# How a nanobody reads one face of a DUF1232 domain

The surface covered here combines two kinds of chemistry. One part is a helix rich in charged side chains, many of them acidic. Next to it lies a greasy patch, built from a second helical stretch and the loop that follows it. A binder for this face has to answer charge on one side and bury oily side chains on the other.

The target is a DUF1232 domain-containing protein from the Bacteroidota/Chlorobiota group, and the binder is a nanobody, a single antibody domain that makes contact mostly through three loops, CDR1, CDR2 and CDR3. Every structure and every outcome below was computed; none has been tested in the laboratory. Residues are numbered sequentially along each chain as shown, not by an antibody scheme.

Target sequence: MGNYGRSEKDRQLTVDELTQGIAPEDEDEILDLVDRKLAERRRKHPIRTLLSDVGLLTRMVRDRTFSLAWSSRAVILGALLYFVLPTDATPDFLPVIGYLDDTVVLGIVIRRLSAEIDNYRLHLARR

Starting nanobody: DVQLQASGGGSVQAGGSLRLSCVASQNIARYGIVGWYRQVPGSQRERVALINGDIILYAGSVEGRFTISRDNAKNSIYLQMNNLKPEDSAVYYCRARNFRGYWGQGTQVTVSS

Backbone model:
Amino acid sequence: MGNYGRSEKDRQLTVDELTQGIAPEDEDEILDLVDRKLAERRRKHPIRTLLSDVGLLTRMVRDRTFSLAWSSRAVILGALLYFVLPTDATPDFLPVIGYLDDTVVLGIVIRRLSAEIDNYRLHLARR
Amino acid sequence: DVQLQASGGGSVQAGGSLRLSCVASQNIARYGIVGWYRQVPGSQRERVALINGDIILYAGSVEGRFTISRDNAKNSIYLQMNNLKPEDSAVYYCRARNFRGYWGQGTQVTVSS
């Protein structure tokens, strides 16, 4: 009954996979690349919910008046890095077949961080 | 894992040029983000130039003087540095990133006035 070891990892992108390549010194570079990618995507291929989610996560990380644990910050930065990677690049931790769509990755992160996002909305309301 | 070997540093007078090269041990085309960074002793490493697909970023201090390029057939990343200034003196590092980033060894650039 239930060897959970590796089965969830085989089927879904995990928090560990999103964060294992992320260090604090990568933050500013990832955010700069997000800015450029958002501007490009808004002109060419605007998927409004995707770009809104990217914008929300970017604001959460950049807002120095909002307290965000490193574990949550790293998950956000991992998702944003995934968003900026070119489509012909293969992340080391994914199989060659079965690339995840950006909307799927962001959806996983949004659901995972729902409490932090709610706290951020309260933070903005009190400003 | 990729091994990166940077070369092409040296000493040059202000106004001169250098071309840095970074050779990857395996297929560099798999790495969607490649760049050059520099560090002066006692300071943090700074980004000089970066390629991410069609996006190219330059530090403001080098824009118009430096050109980053990649040649996937030669597994190489280049930095052409023109009109060098003493402020450009630093150890230069290349980096390649798929998701994890991999650093090359540094190559020293010294610009004398």
């Amino acid at each position: 009954m239930g060897n959970y070891g590796r089965s969830e990892k085989d089927r879904q992108l995990t928090v560990d996979e999103l964060t294992q390549g992320i260090a604090p010194e990568d933050e500013d570079e990832i955010l700069d690349l997000v800015d450029r990618k958002l501007a490009e995507r808004r002109r060419k291929h605007p998927i409004r919910t995707l770009l809104s989610d990217v914008g929300l996560l970017t604001r959460m990380v950049r807002d120095r008046t909002f307290s965000l644990a490193w574990s949550s910050r790293a998950v956000i930065l991992g998702a944003l890095l995934y968003f900026v990677l070119p489509t012909d690049a293969t992340p080391d931790f994914l199989p060659v077949i079965g690339y995840l769509d950006d909307t799927v990755v962001l959806g996983i992160v949004i659901r995972r961080l729902s409490a932090e996002i709610d706290n951020y909305r309260l933070h903005l309301a009190r400003r | 894992d990729v091994q990166l070997q940077a070369s092409g540093g040296g000493s040059v007078q202000a106004g001169g040029s250098l071309r840095l090269s970074c050779v990857a041990s395996q297929n560099i085309a798999r790495y969607g983000i490649v760049g050059w960074y520099r560090q002066v002793p006692g300071s943090q490493r700074e980004r000089v130039a970066l390629i991410n697909g069609d996006i190219i970023l330059y530090a403001g201090s080098v824009e118009g003087r430096f050109t980053i390029s990649r040649d996937n057939a030669k597994n190489s990343i280049y930095l052409q540095m023109n009109n060098l200034k003493p402020e450009d003196s630093a150890v230069y590092y290349c980096r390649a990133r798929n998701f994890r980033g991999y650093w090359g060894q540094g190559t020293q650039v010294t610009v004398s006035s």

In the starting model, the binder's arginines face the target's acids. Arg47, in the framework, pairs with target Glu29 and Asp32; Arg95 and Arg97, in CDR3, reach target Asp26; and Arg30, in CDR1, pairs with target Asp92. CDR2 lays Leu50, Ile55 and Leu57 along the helix around target Leu33, Arg36 and Lys37. At the tip of CDR3, Phe99 sits among target Leu18, Ile22, Leu81, Tyr82 and Phe93, while its neighbor Asn98 hydrogen-bonds to the backbone of target Thr90.

Each design below changes the running best, which at first is this starting nanobody.

## 1. Leu50Lys + Leu57Tyr

This design made two swaps in CDR2, and it is predicted to bind much more weakly than the starting nanobody, which stayed the running best. Leu50 had packed on target Glu29 and Leu33, and Leu57 on target Leu33 and Arg36. The model could not place either new side chain with confidence, so their contacts cannot be read. One possible reason is that Lys50 puts a charge where an oily side chain had covered Leu33, but the swaps came together and neither can be blamed alone.

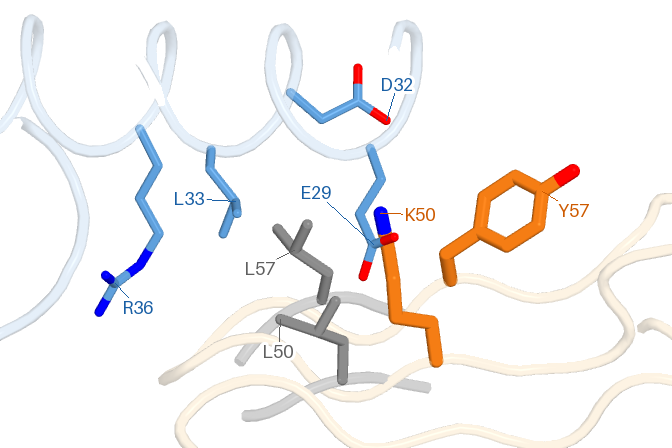
Leu50Lys + Leu57Tyr near target Glu29, Asp32, Leu33 and Arg36, with the old side chains in gray, the new ones in orange and the target's residues in blue. These views use one predicted model apiece and draw its polar contacts as dashes; some don't hold up in repeat predictions, and the text doesn't count them.

## 2. Gly53Tyr

Gly53, also in CDR2, became tyrosine, and predicted affinity decreases sharply; the starting nanobody remained the running best. The glycine had made only slight contact with target Pro86, whereas Tyr53 packed against it. Elsewhere, Arg30 lost its salt bridge with target Asp92, Arg47 lost the one with target Glu29, and Phe99 no longer packed on target Pro91. The likely reason is size: a large ring where there had been no side chain may have disturbed the fit around it.

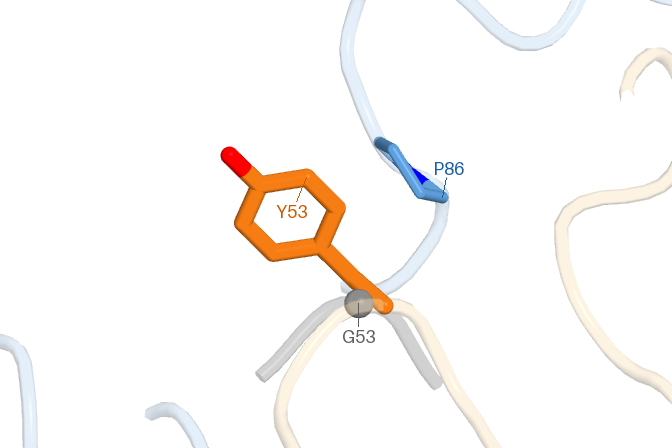
Gly53Tyr beside target Pro86.

## 3. Arg30His

With Arg30 in CDR1 changed to histidine, the design is expected to be a stronger binder than the starting nanobody, and it became the new running best. Arg30 had formed a salt bridge with target Asp92. His30 gave that up, packing on target Thr90 instead and pairing with it backbone to backbone. Phe99 lost its contact with target Pro91. Perhaps a smaller side chain with less charge suits the spot beside Thr90 better, though the contacts alone would not have settled the matter.

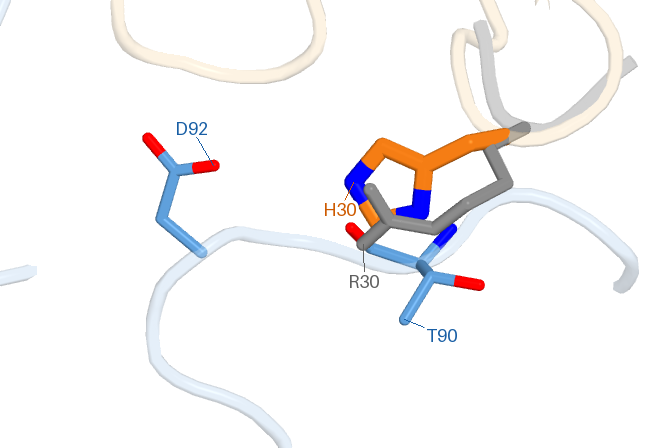
Arg30His near target Thr90 and Asp92.

## 4. Phe99Gly

Here Phe99, at the tip of CDR3, was cut back to glycine in the His30 design, and the result is far inferior by the score; the running best did not change. Phe99 had packed on target Leu18, Gly78, Leu81, Tyr82, Leu85 and Phe93. Gly99 only grazed Leu81, Leu85 and Phe93. Arg97 gained packing on Leu81, but His30 lost its backbone pairing with Thr90 and Asn98 its packing on Leu85. The probable reason is plain: glycine has no side chain with which to fill a greasy patch.

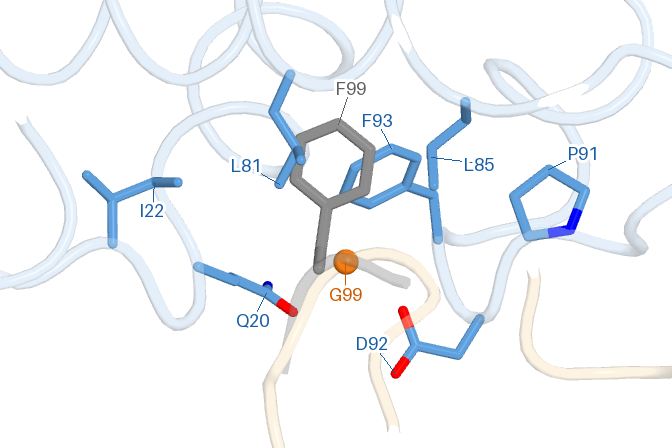
Phe99Gly among target residues including Leu81, Leu85 and Phe93.

## 5. Gly32Leu

Swapping Gly32 in CDR1 for leucine gave a design predicted to bind far more weakly than the running best, which was kept. Gly32 had lightly touched target Leu85, Pro86 and Ala89, and Leu32 packed on all of them. Yet His30 lost its backbone pairing with Thr90, Asn52 its packing on Leu33, and Arg97 its hydrogen bond to the backbone of Gly21. As at Gly53, added bulk may have cost more in the surrounding fit than its own contacts returned.

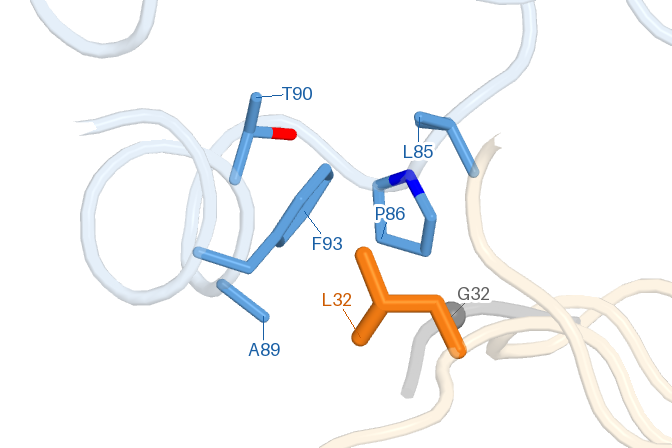
Gly32Leu near target Leu85, Pro86, Ala89, Thr90 and Phe93.

## 6. Leu50Met + Phe99Tyr

One swap in CDR2 and one in CDR3 were made together, and predicted affinity decreases by a large margin, so the running best stood. Met50 kept the contacts of Leu50 with target Glu29 and Leu33. Tyr99 still packed widely across the greasy patch and added hydrogen bonds to the backbone of Leu18 and Gly78. Against that, His30 lost its pairing with Thr90, Asn52 its packing on Leu33, and Ile55 its packing on Arg36. A polar hydroxyl may be unwelcome in an oily pocket, but the pair of swaps leaves this unproven.

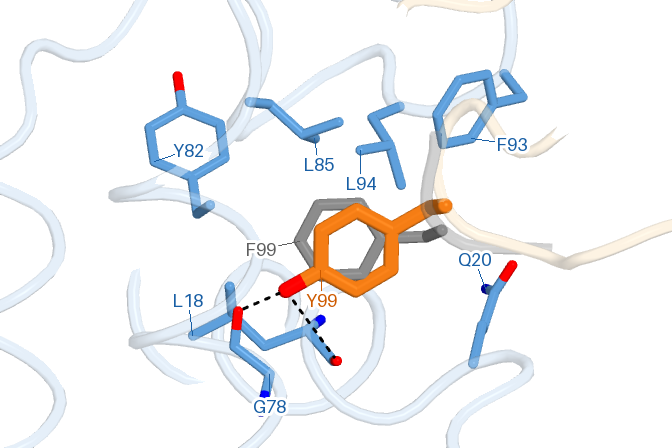
Phe99Tyr among target Leu18, Gly78, Tyr82, Leu85 and neighboring residues.

## 7. Asn98Trp

Asn98, next to Phe99 in CDR3, was replaced by tryptophan, and this design is expected to be a much weaker binder; the running best was unchanged. Asn98 had packed on target Leu85 and Pro91 while its side chain hydrogen-bonded to the backbone of Thr90. Trp98 packed more broadly, reaching Ala89, Thr90 and Leu94 as well, but lost that hydrogen bond. Phe99 moved off Phe93, and Arg95 lost its salt bridge with Glu29. It seems that a large oily ring could not stand in for a compact polar side chain here.

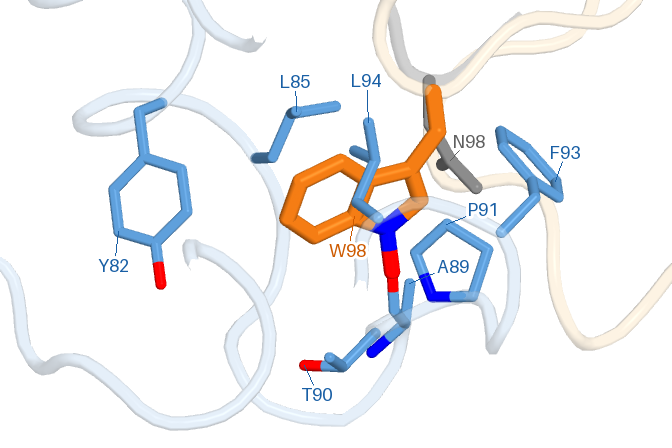
Asn98Trp near target Leu85, Ala89, Thr90, Pro91 and Leu94.

## 8. Gly53Ser + Arg97Ile

This pairing of a CDR2 swap with a CDR3 swap is far inferior to the running best by the score, and was not carried forward. Gly53 had brushed target Pro86. Arg97 had formed a salt bridge with target Asp26 and a hydrogen bond to the backbone of Gly21. Neither new side chain could be placed reliably. Isoleucine carries no charge to answer Asp26, which may be part of the reason, although Gly53Ser was present too.

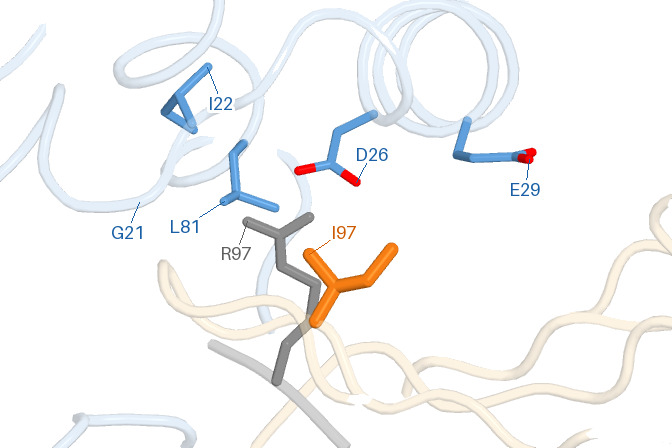
Arg97Ile near target Gly21, Ile22, Asp26, Glu29 and Leu81.

## 9. Ile55Gln

Ile55 in CDR2 became glutamine, and the design is predicted to bind more weakly than the running best, a plain loss rather than a drastic one. Ile55 had packed on target Arg36 and Lys37, but Gln55 made only passing contact with Arg36. Leu50, Asn52 and Leu57 all lost their packing on Leu33, while Arg97 gained Leu81 and Phe99 gained Ile22. A polar side chain probably covers this part of the helix less well than an oily one. The His30 design was kept.

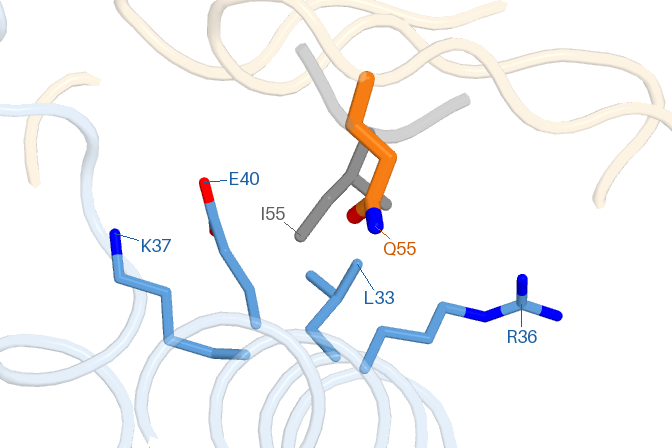
Ile55Gln near target Leu33, Arg36, Lys37 and Glu40.

## 10. His30Ser + Phe99Ile

These swaps, one in CDR1 and one in CDR3, gave a design that is superior to the running best by the score, and both were carried forward. Ser30 kept the backbone pairing with target Thr90 but not the packing of His30. Ile99 still packed on Leu18, Leu81, Tyr82 and Phe93, though no longer on Gly78 or Leu85. Arg95 lost its salt bridge with Glu29. On contacts alone this looks like a net loss, so they do not explain the gain, nor can it be assigned to either swap.

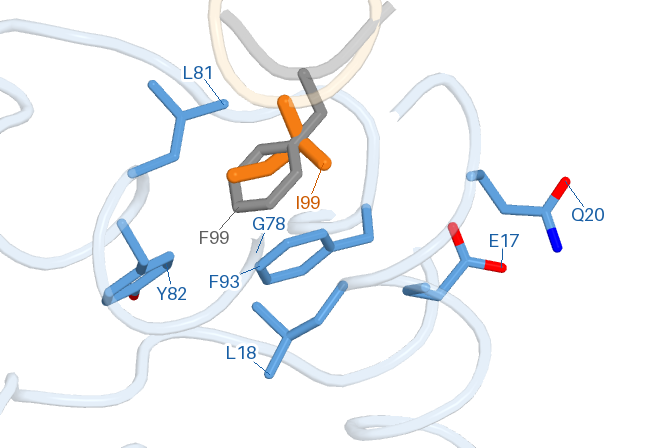
Phe99Ile among target Leu18, Leu81, Tyr82, Phe93 and neighboring residues.

## 11. Leu57Glu + Arg97Phe

Made on the new running best, this CDR2 and CDR3 combination is predicted to bind far more weakly, and it was dropped. Leu57 had packed on target Leu33 and Arg36, while Arg97 had paired with Asp26 and hydrogen-bonded to the backbone of Gly21. The model gave no dependable position for Glu57 or Phe97. As with isoleucine earlier, phenylalanine at 97 offers no positive charge to Asp26, but here too a second swap clouds the reading.

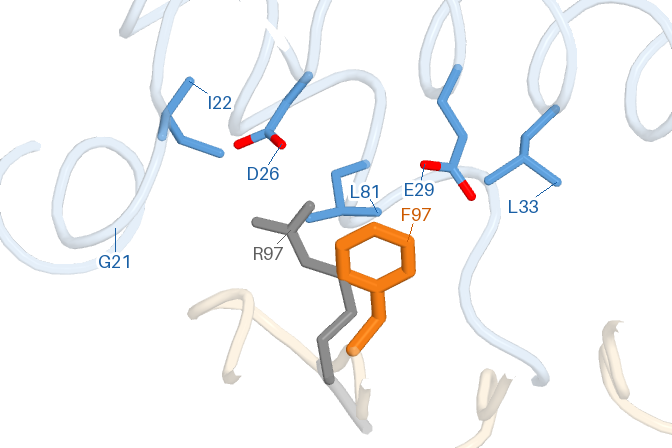
Arg97Phe near target Gly21, Ile22, Asp26, Glu29, Leu33 and Leu81.

## 12. Tyr31Phe + Ile99Val

With Tyr31 in CDR1 and Ile99 in CDR3 both changed, predicted affinity decreases greatly, leaving the running best in place. Tyr31 had made only slight contact with target Asp92, and Phe31 made no steady contact at all. Val99 kept its packing on Leu18 and gained Leu94, but lost Leu81, Tyr82 and Phe93. Arg100 also came away from Gln20. Valine is shorter than isoleucine and may fill the patch less completely, though the two swaps were never separated.

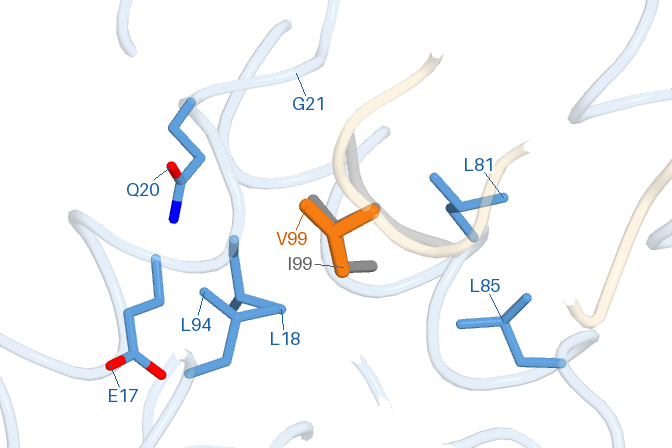
Ile99Val near target Leu18, Leu81, Leu85, Leu94 and neighboring residues.

## 13. Asn98Ser

Serine replaced Asn98 in CDR3, and the design is expected to be a weaker binder than the running best, by a clear but not extreme margin. Ser98 kept the hydrogen bond to the backbone of target Thr90 but lost the packing on Leu85 and Pro91. Asn52 and Leu57 also lost their packing on Leu33. Serine is the smaller side chain, and it probably reaches too little of the surface. Asn98 was retained.

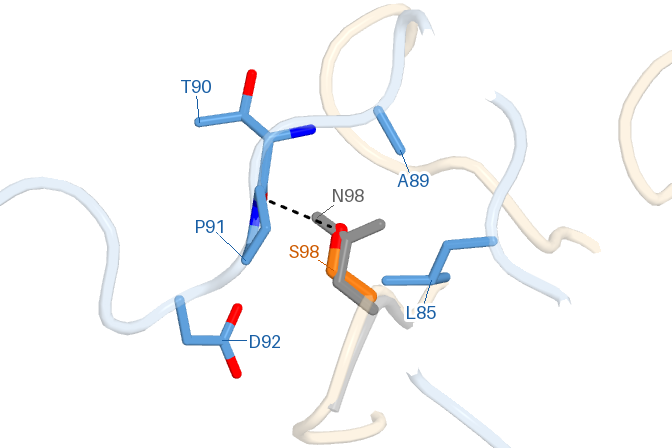
Asn98Ser near target Leu85, Ala89, Thr90, Pro91 and Asp92.

## 14. Asn98His

At the same CDR3 position, histidine gave a design predicted to bind much more weakly, and the running best was again kept. His98 reversed the serine pattern: it packed on target Leu85, Pro91 and Leu94 but lost the hydrogen bond to the backbone of Thr90. Ser30 lost its own pairing with Thr90, and Ile99 shifted from Phe93 to Leu94. The bulkier ring may have pushed this corner out of place, which would also fit the result with tryptophan.

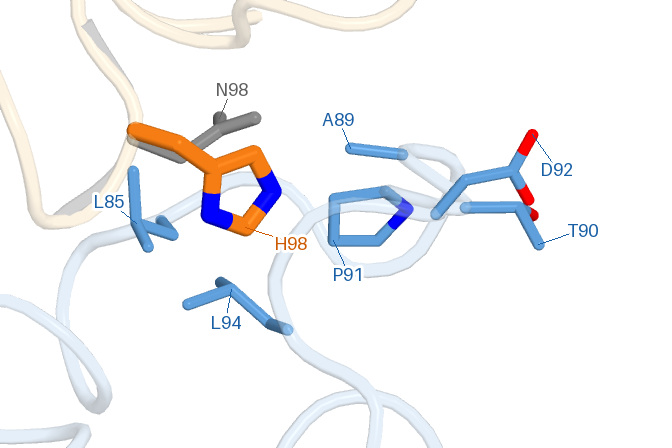
Asn98His near target Leu85, Ala89, Thr90, Pro91, Asp92 and Leu94.

## 15. Ile33Glu + Leu50Ile

This design joined a CDR1 swap to a CDR2 swap, and it is far inferior to the running best by the score, so neither was kept. Ile33 had packed on target Leu85, whereas Glu33 lay close to Glu29, an acid near an acid. Ile50 held the same contacts as Leu50. Arg47 lost its salt bridge with Glu29, Ser30 its pairing with Thr90, and Asn52 its hydrogen bond to the backbone of Val84. Repulsion between like charges is a reasonable suspect, but Leu50Ile was not tested apart from it.

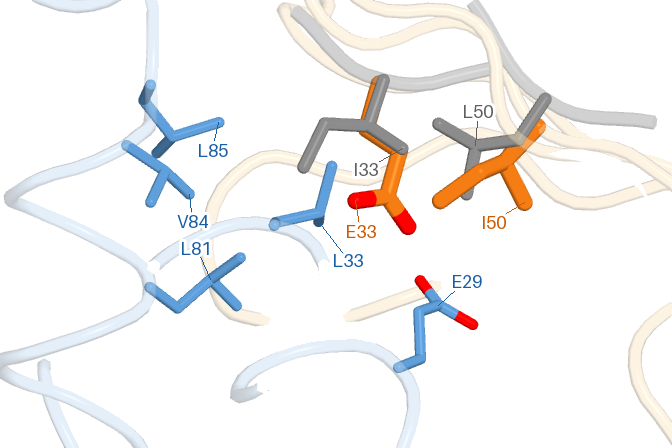
Ile33Glu + Leu50Ile near target Glu29, Leu33, Leu81, Val84 and Leu85.

## 16. Gly32Tyr + Gly53Phe

Both glycines, one in CDR1 and one in CDR2, received aromatic rings, and predicted affinity decreases by a wide margin. The running best survived. Gly32 had lightly touched target Leu85, Pro86 and Ala89, and Gly53 had touched Pro86. Neither ring could be positioned with confidence. Bulk is the likely difficulty, since a larger side chain alone at either position had already given a much poorer prediction.

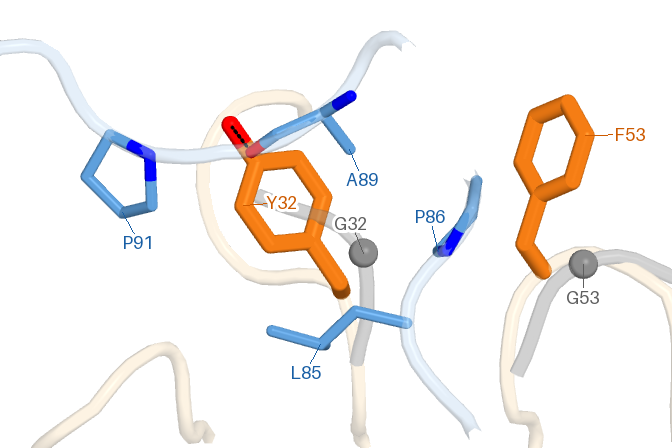
Gly32Tyr + Gly53Phe near target Leu85, Pro86, Ala89 and Pro91.

## 17. Asn52Asp + Asn98Leu

A CDR2 swap and a CDR3 swap were combined, and the design is predicted to bind more weakly than the running best, though not drastically so. Asp52 kept its packing on target Leu33 but lost the hydrogen bond to the backbone of Val84. Leu98 packed on Leu85, Phe93 and Leu94 but lost the hydrogen bond to the backbone of Thr90. Some packing was gained nearby, while Ser30 lost its pairing with Thr90. Leucine cannot make a side-chain hydrogen bond, which may matter here, but the shares of the two swaps are unknown.

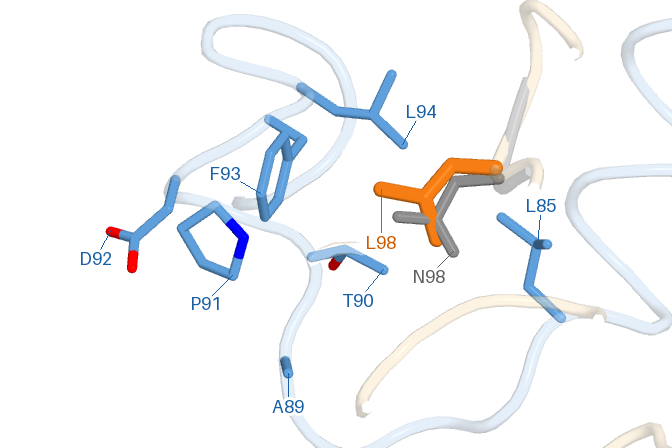
Asn98Leu near target Leu85, Thr90, Pro91, Phe93, Leu94 and neighboring residues.

## The best design

The overall best is therefore the design carrying Ser30 and Ile99, that is, Arg30Ser + Phe99Ile relative to the start. It is predicted to bind more tightly than the starting nanobody.

Final nanobody: DVQLQASGGGSVQAGGSLRLSCVASQNIASYGIVGWYRQVPGSQRERVALINGDIILYAGSVEGRFTISRDNAKNSIYLQMNNLKPEDSAVYYCRARNIRGYWGQGTQVTVSS

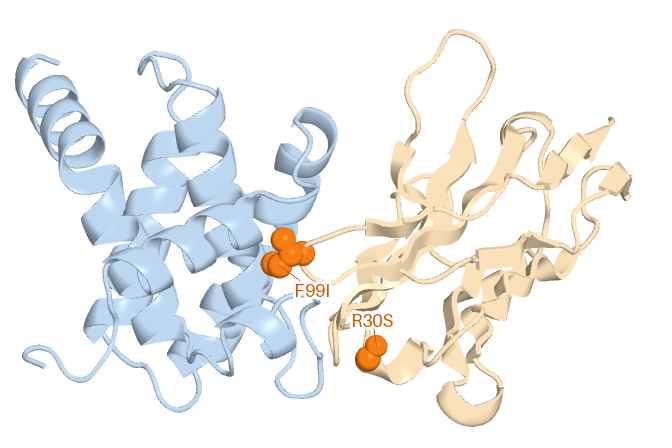
The whole final complex, with the target in pale blue, the binder in pale orange and the side chains that differ from the start, Ser30 and Ile99, as orange spheres.

## What this target wants from a binder

The predictions favor an oily side chain at position 99 that fills the patch around target Leu18, Leu81, Tyr82 and Phe93. Phenylalanine and isoleucine both served in a running best; glycine alone was far worse, and tyrosine and valine did poorly in company with other swaps. Beside it, position 98 favors asparagine, which combines packing with a hydrogen bond to the backbone of Thr90. Serine, histidine and tryptophan each lost part of that and scored lower, and leucine did so alongside another swap.

Facing the acidic helix, positive charge looks valuable. Arg97 pairs with target Asp26, and both uncharged replacements came with large losses, though never alone. Arg47 and Arg95 also meet acids, but they were not tested. An acid at position 33, close to Glu29, is best avoided, with the caution that it was tried only in a pair.

Along CDR2, Ile55 is favored over glutamine. Leu50 and Leu57 appear to suit their places near Leu33, but their swaps always came in combination. Gly32 and Gly53 are best left small: leucine at 32 and tyrosine at 53 each cost a great deal alone. At position 30, a salt bridge to Asp92 proved dispensable in the predictions. Histidine improved on arginine by itself, and serine was part of the next gain.

The broader lesson is that a new contact is no guarantee of a better design. Several swaps packed on more of the target and still scored worse, often as contacts elsewhere fell away.